# Mutating a nanobody against a PadR-family regulator

The starting design is a 126-residue nanobody, modelled against a bacterial protein with a PadR N-terminal domain. Every structure and binding outcome described here is a computational prediction, not a measurement.

Target sequence: MGQRDDQNANLIRGNTELLVLGVLRDGPAYGYSIAREIERRAQGVISLKQGSIYPLLYALEEDGLVSSEWSTPVRGERPRRMYRITESGLADLERRLDLFIRFSNAVRHVVPPLEEGS

Starting nanobody: QVQLQESGGGLVQAGGSLRLSCAASGSNFRILFGGWYRQAPGKEREFVAGIALDGETFYADSVKGRFTISRDNAKNTVYLQMNSLKPEDTAVYYCAVEARIYATSPGEEDEVPEYWGQGTQVTVSS

The two are predicted to dock like this:
Amino acid sequence: MGQRDDQNANLIRGNTELLVLGVLRDGPAYGYSIAREIERRAQGVISLKQGSIYPLLYALEEDGLVSSEWSTPVRGERPRRMYRITESGLADLERRLDLFIRFSNAVRHVVPPLEEGS
Amino acid sequence: QVQLQESGGGLVQAGGSLRLSCAASGSNFRILFGGWYRQAPGKEREFVAGIALDGETFYADSVKGRFTISRDNAKNTVYLQMNSLKPEDTAVYYCAVEARIYATSPGEEDEVPEYWGQGTQVTVSS
Repeated sequence: MGQRDDQNANLIRGNTELLVLGVLRDGPAYGYSIAREIERRAQGVISLKQGSIYPLLYALEEDGLVSSEWSTPVRGERPRRMYRITESGLADLERRLDLFIRFSNAVRHVVPPLEEGS
Repeated sequence: QVQLQESGGGLVQAGGSLRLSCAASGSNFRILFGGWYRQAPGKEREFVAGIALDGETFYADSVKGRFTISRDNAKNTVYLQMNSLKPEDTAVYYCAVEARIYATSPGEEDEVPEYWGQGTQVTVSS
């Protein structure tokens, strides 16, 4: 695996983790709901496979940014983990969002939009 | 990517026992949740028992005290020990696992898909 490919994968994962924390800031949710909510809010710009959300949730939980408990969303179905953001997760979300906004602004200054017909 | 092989079903008299096995095979995976489900004719499929990676177990009320789920991580196998079987336990039993698939190439992410077995018939005669 090339170093540039590793850096790209880390960038994508970190930005997706920000989105997960953002959904959970608004309330607890099951993993399958988080993926659907991200796609709904992103209006089709971001597409996530439902199964790929769980490794992100496990990493966030390992880092103490989210917590989970078993809950049965529908009687007669299997139990699933309901996730919620922790106090550390809220602080981390605010830090990530601030950093993303600052980075986005810096990019526009370094690489301004091309002028039409210039 | 992960295949499930169920075994242990069959015909048994009421009060008897059966042990179902669900062996998972594949590369670079780990079972996070293993479960057994059943579907009787004309009824919807229902959850029977499940076991998480940390060993926590879950049972439908209808089977508590009679069924025991376990797992052998070295064999990637989930077991359902069914004791004190009743005719109403007659159903096709399905194994399903939630498995983490570890990425093997740069730029790929781990995934956590759910895999289902083909089902094994359990028939409990009175």

Numbering is sequential along each chain rather than by an antibody scheme, and all mutations are in the binder.

The binder's F33 (CDR1), A52 and F58 (CDR2) pack against W70 on a target strand, to which binder E56 forms a hydrogen bond. F33, F58 and framework residues Y37 and F47 gather around the target loop carrying R78 and P79. From CDR3, E98 and E114 form salt bridges with target R78, and E111 with target K49. Binder L32, D110 and V112 lie against the helical surface carrying the target's G51, Y54, P55 and Y58.

## Trial 1: F58L, G107S, V112E

What happens with leucine in CDR2, and serine and glutamate in CDR3?

Result: The variant ranks far lower and has no reliable pose. F58 packed on target W70 and P79, while V112 packed on Y54 and P55 and made a backbone hydrogen bond with G51. Losing a ring and charging a nonpolar contact could both hurt. G107 only grazed target A9.

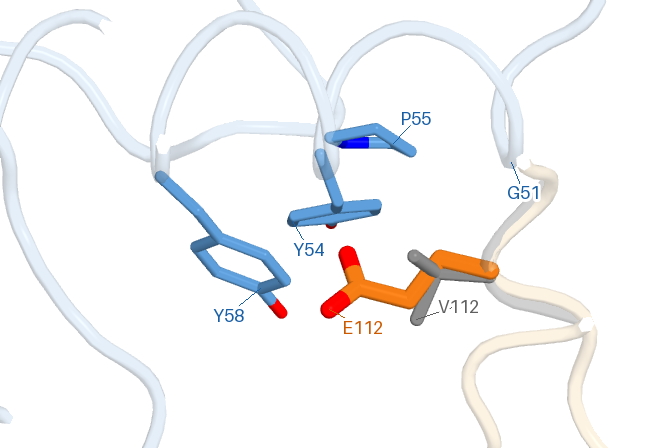
V112E near target G51, Y54 and P55, overlaid on the earlier pose, with the old side chain gray, the new one orange and target residues blue. Here and below, any dashes link polar atoms that lie close in one sampled model; a bond that most other predictions lack is treated as absent in the text.

## Trial 2: F33L, R100Y, P106A

How does the design fare with a ring removed from CDR1, another added to CDR3 and a proline replaced?

Result: It is predicted to bind worse, and its placement is uncertain. Leucine may fill the space against target W70, R78 and P79 less well than F33. However, P106 also touched target M1, and R100 brushed P55 and Y58, so the cause is not isolated.

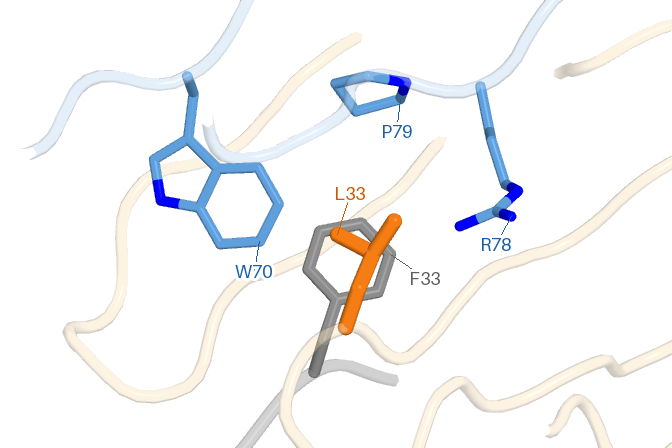
F33L beside target W70, R78 and P79.

## Trial 3: F33Y, E56G, V112A

What follows from adding a hydroxyl at 33 and trimming two other side chains?

Result: The design ranks far lower, with no dependable pose. Glycine cannot make E56's side-chain hydrogen bond to target W70, and alanine offers Y54 and P55 less surface than valine. The hydroxyl may also fit poorly where F33 packed.

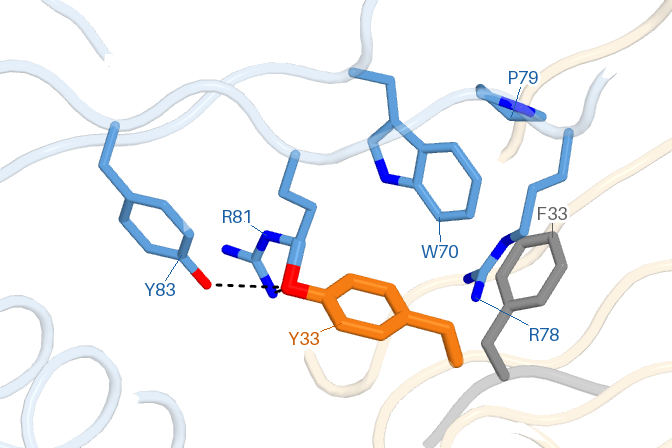
F33Y among target W70, R78 and P79.

## Trial 4: L32W, F33E

How do tryptophan and glutamate serve side by side in CDR1?

Result: Predicted binding is far worse, and the binder cannot be placed confidently. Glutamate might pair with target R78, but it gives up the ring that also covered W70 and P79. Tryptophan adds bulk where L32 met target Y58.

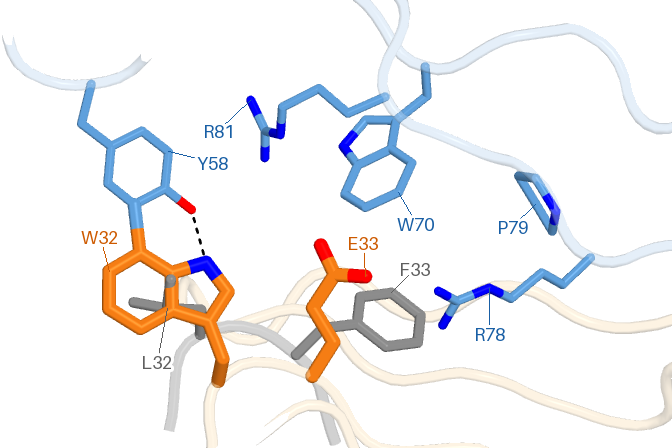
L32W and F33E with target Y58, W70, R78 and P79.

## Trial 5: F58T, P106S, D110S

What do three small hydroxyl-bearing side chains do?

Result: They rank far lower and yield no trustworthy pose. All three replace contact residues: F58 on target W70 and P79, P106 on M1, and D110 on P55. Lost packing is a plausible cause.

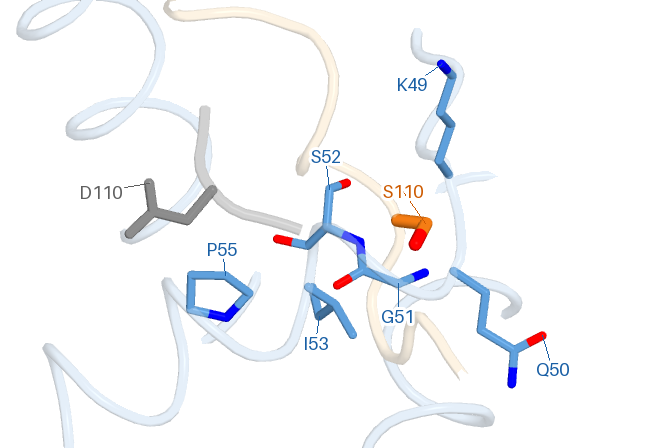
D110S near target K49, S52 and P55, overlaid on the earlier pose.

## Trial 6: F33D, R100Y

What if aspartate at 33 accompanies tyrosine at 100?

Result: The pair is predicted to bind far worse, without a settled pose. R100Y also appeared in trial 2, where the drop was smaller. This suggests that a short acid suits target W70 and P79 even less than leucine, although that trial also included P106A.

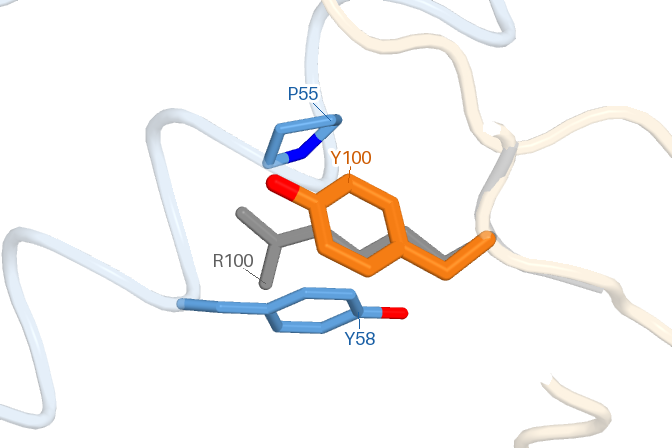
R100Y beside target P55 and Y58, overlaid on the earlier pose.

## Trial 7: F58E, V112N

How does the interface respond to polar residues at two hydrophobic positions?

Result: The variant ranks far lower, and no reliable pose emerges. F58 and V112 both lay against target aromatic and proline rings, which probably offer little to repay stripping water from an acid or amide.

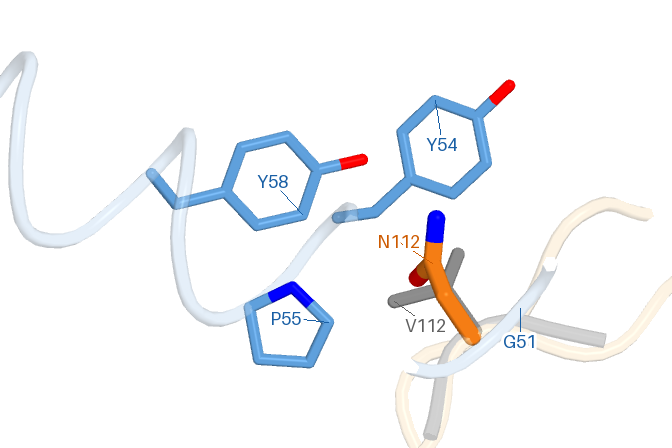
V112N near target G51, Y54 and P55, overlaid on the earlier pose.

## Trial 8: E56Q, E98D, R100W

What comes of neutralizing one acid, shortening another and exchanging arginine for tryptophan?

Result: The variant is predicted to bind better and becomes the working design. W100 packs on target P55 and Y58, which arginine only brushed, and D98 keeps the salt bridge to R78. Q56 only grazes target W70, where E56 made a hydrogen bond. Binder L32 leaves target Y58, while F47 gains P73. The broad indole against two rings is a plausible source of the gain, but no variant tests it alone.

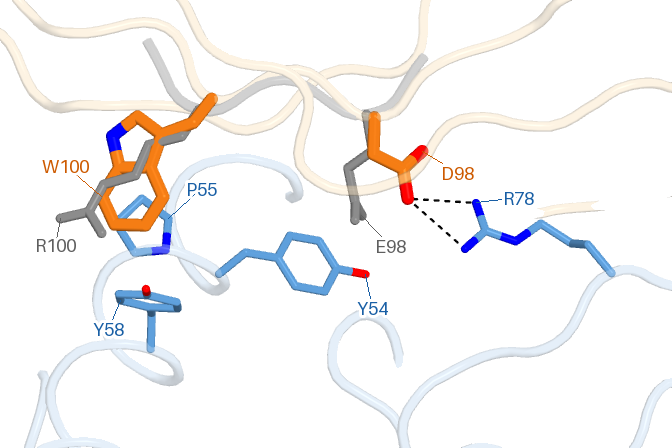
R100W and E98D with target P55, Y58 and R78.

## Trial 9: F33Y, F58Y

How do tyrosines compare with these two phenylalanines?

Result: They rank far lower than the working design, with no convincing pose. Both phenylalanines packed on target W70 and P79. Only hydroxyls are added, so at least one site seems to lack room or a partner for a polar tip.

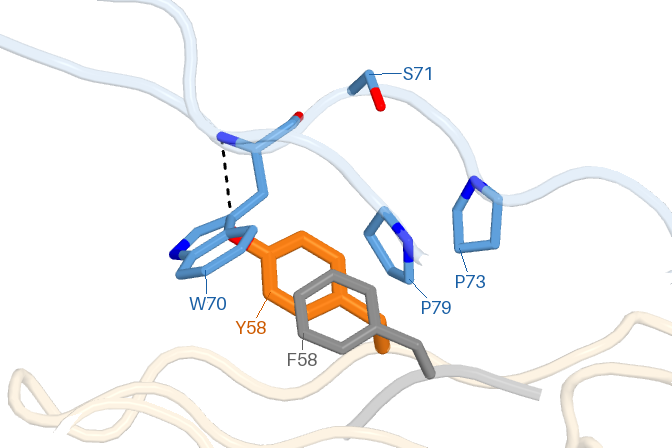
F58Y near target W70, P73 and P79.

## Trial 10: L32D, D54S

What is the effect of adding an acid to CDR1 and removing one from CDR2?

Result: Predicted binding is better, and both mutations join the working design. Neither position touches the target consistently before or after, and binder F47 loses target P73. The contacts do not explain the gain.

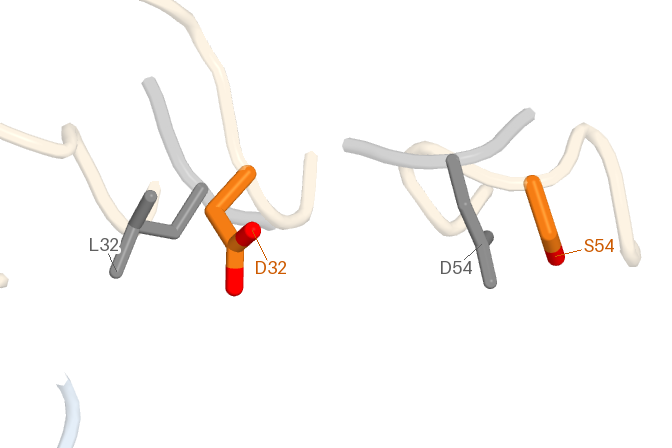
L32D and D54S, with no target residue close enough to draw.

## Trial 11: G107A, D110S

What do alanine and serine do in the middle of CDR3?

Result: The design ranks far lower, and its pose becomes uncertain. D110 packed on target P55, and serine may cover it less well. G107 had no steady contact, but glycine may permit a loop shape that alanine resists.

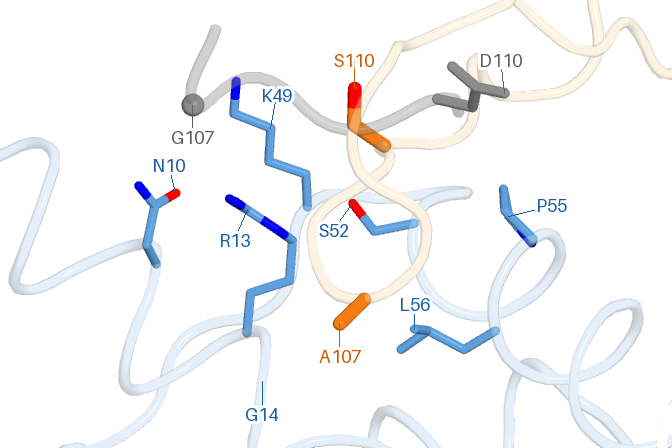
G107A and D110S near target K49, S52 and P55, overlaid on the earlier pose.

## Trial 12: A52P, Y102F, E114Y

How does the design take a proline in CDR2 and two substitutions in CDR3?

Result: It is predicted to bind far worse, and the pose shifts. Y114 packs on target R78 where glutamate formed a salt bridge. P52 still meets target W70, and position 102 still has no steady contact. The lost charge pair or proline's backbone constraint could be responsible.

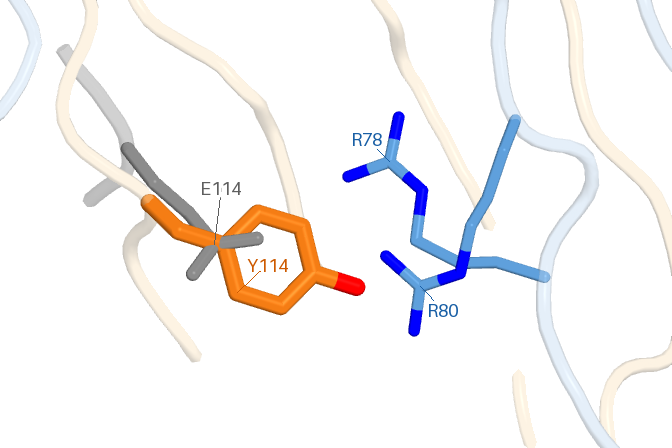
E114Y beside target R78 and R80.

## Trial 13: E109T

What does a lone glutamate-to-threonine mutation in CDR3 do?

Result: It ranks far lower. E109 grazed target S52, whereas T109 grazes Y54 in a shifted pose that brings binder F47 and F58 onto target P73. So light a contact hardly explains the drop. Glutamate's reach or charge may help position the loop.

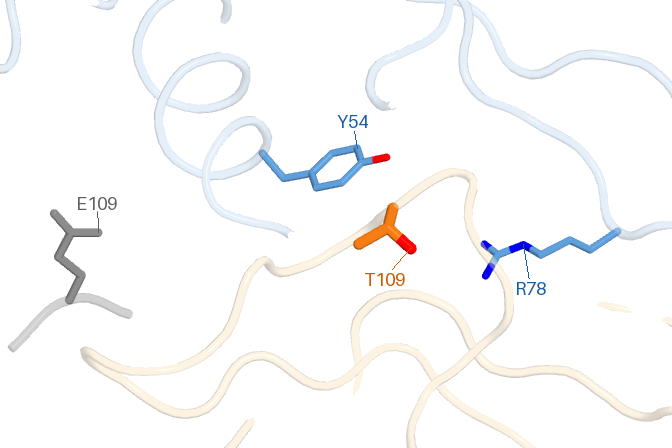
E109T near target Y54 and R78, with the old binder overlaid on the new pose.

## Trial 14: P113V

What happens when valine replaces this CDR3 proline?

Result: The variant ranks higher and becomes the working design. Neither residue contacts the target steadily, and neighboring V112 loses its packing on target P55. The contacts leave the gain unexplained, though removing proline may let the backbone settle more comfortably.

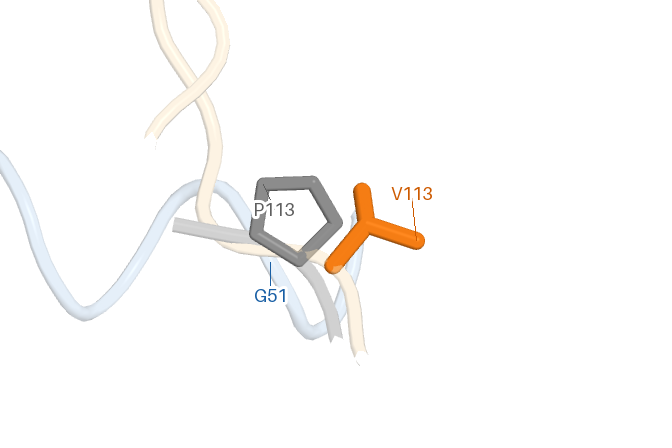
P113V near target G51.

## Trial 15: F33L, F58M, G107R

How do leucine and methionine serve in place of the phenylalanines, with arginine in CDR3?

Result: Predicted binding is far worse. M58 keeps target W70 and P79, but L33 keeps only W70, losing R78 and P79. Binder F47 lets go of target E77 and R78, and a hydrogen bond from Q56 to W70 disappears. New contacts, including a hydrogen bond from binder Y37 to target R78, apparently do not compensate. R107 makes no steady contact but could alter the loop.

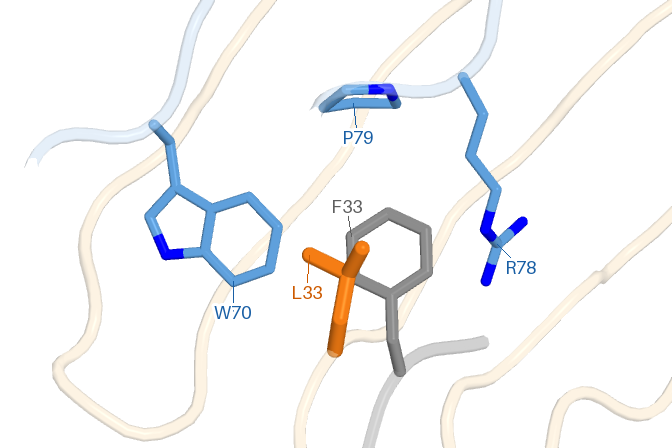
F33L with target W70, R78 and P79.

## Trial 16: F58Y, D98L, E114Q

What follows from tyrosine at 58 and neutral replacements for two CDR3 acids?

Result: The variant ranks far lower and lacks a reliable pose. Leucine cannot form D98's salt bridge to target R78, and the hydroxyl may disturb packing on W70 and P79. E114 by now only brushed target R78 and R80.

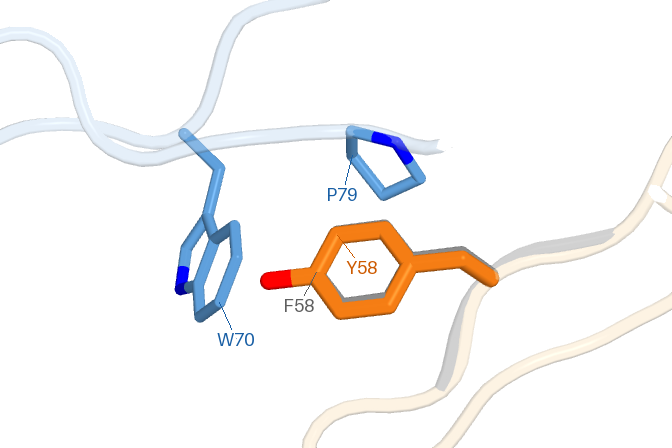
F58Y near target W70 and P79, overlaid on the earlier pose.

## The final design

The best design is that of trial 14, carrying L32D, D54S, E56Q, E98D, R100W and P113V. It is predicted to bind far better than the start, with a confidently modelled interface.

Final nanobody: QVQLQESGGGLVQAGGSLRLSCAASGSNFRIDFGGWYRQAPGKEREFVAGIALSGQTFYADSVKGRFTISRDNAKNTVYLQMNSLKPEDTAVYYCAVDAWIYATSPGEEDEVVEYWGQGTQVTVSS

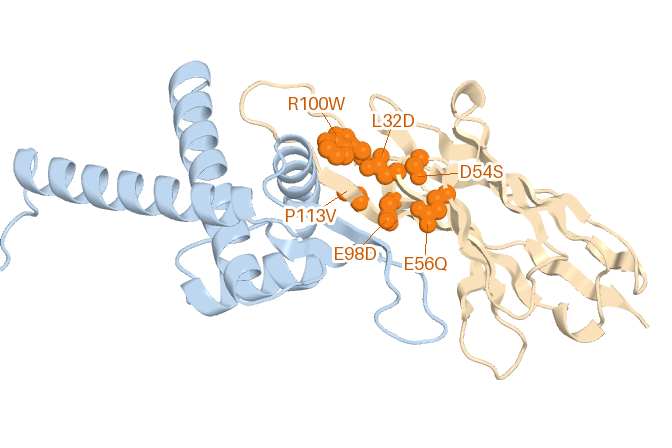
The final complex, with the target pale blue, the binder pale orange and side chains that differ from the start as orange spheres.

## What this target wants

Around target W70, R78 and P79, the predictions favor phenylalanine at binder positions 33 and 58, supported by Y37, F47 and A52, with Q56 hydrogen bonding to W70. Every variant replacing either phenylalanine ranks lower, though each carries more than one mutation.

On the target's helical surface, they favor a broad aromatic, W100, against P55 and Y58, with D110 on P55 and hydrophobic V112 against Y54 and backbone-bonded to G51. Binder acids supply the polar links: D98 to target R78, E111 to K49 and E109 to S52.

The predictions argue against shrinking the packing residues or making them more polar, neutralizing the acids near target R78, and placing threonine at 109. They also favor valine at 113 and the D32/S54 pair, so binder positions without steady target contacts deserve attention too.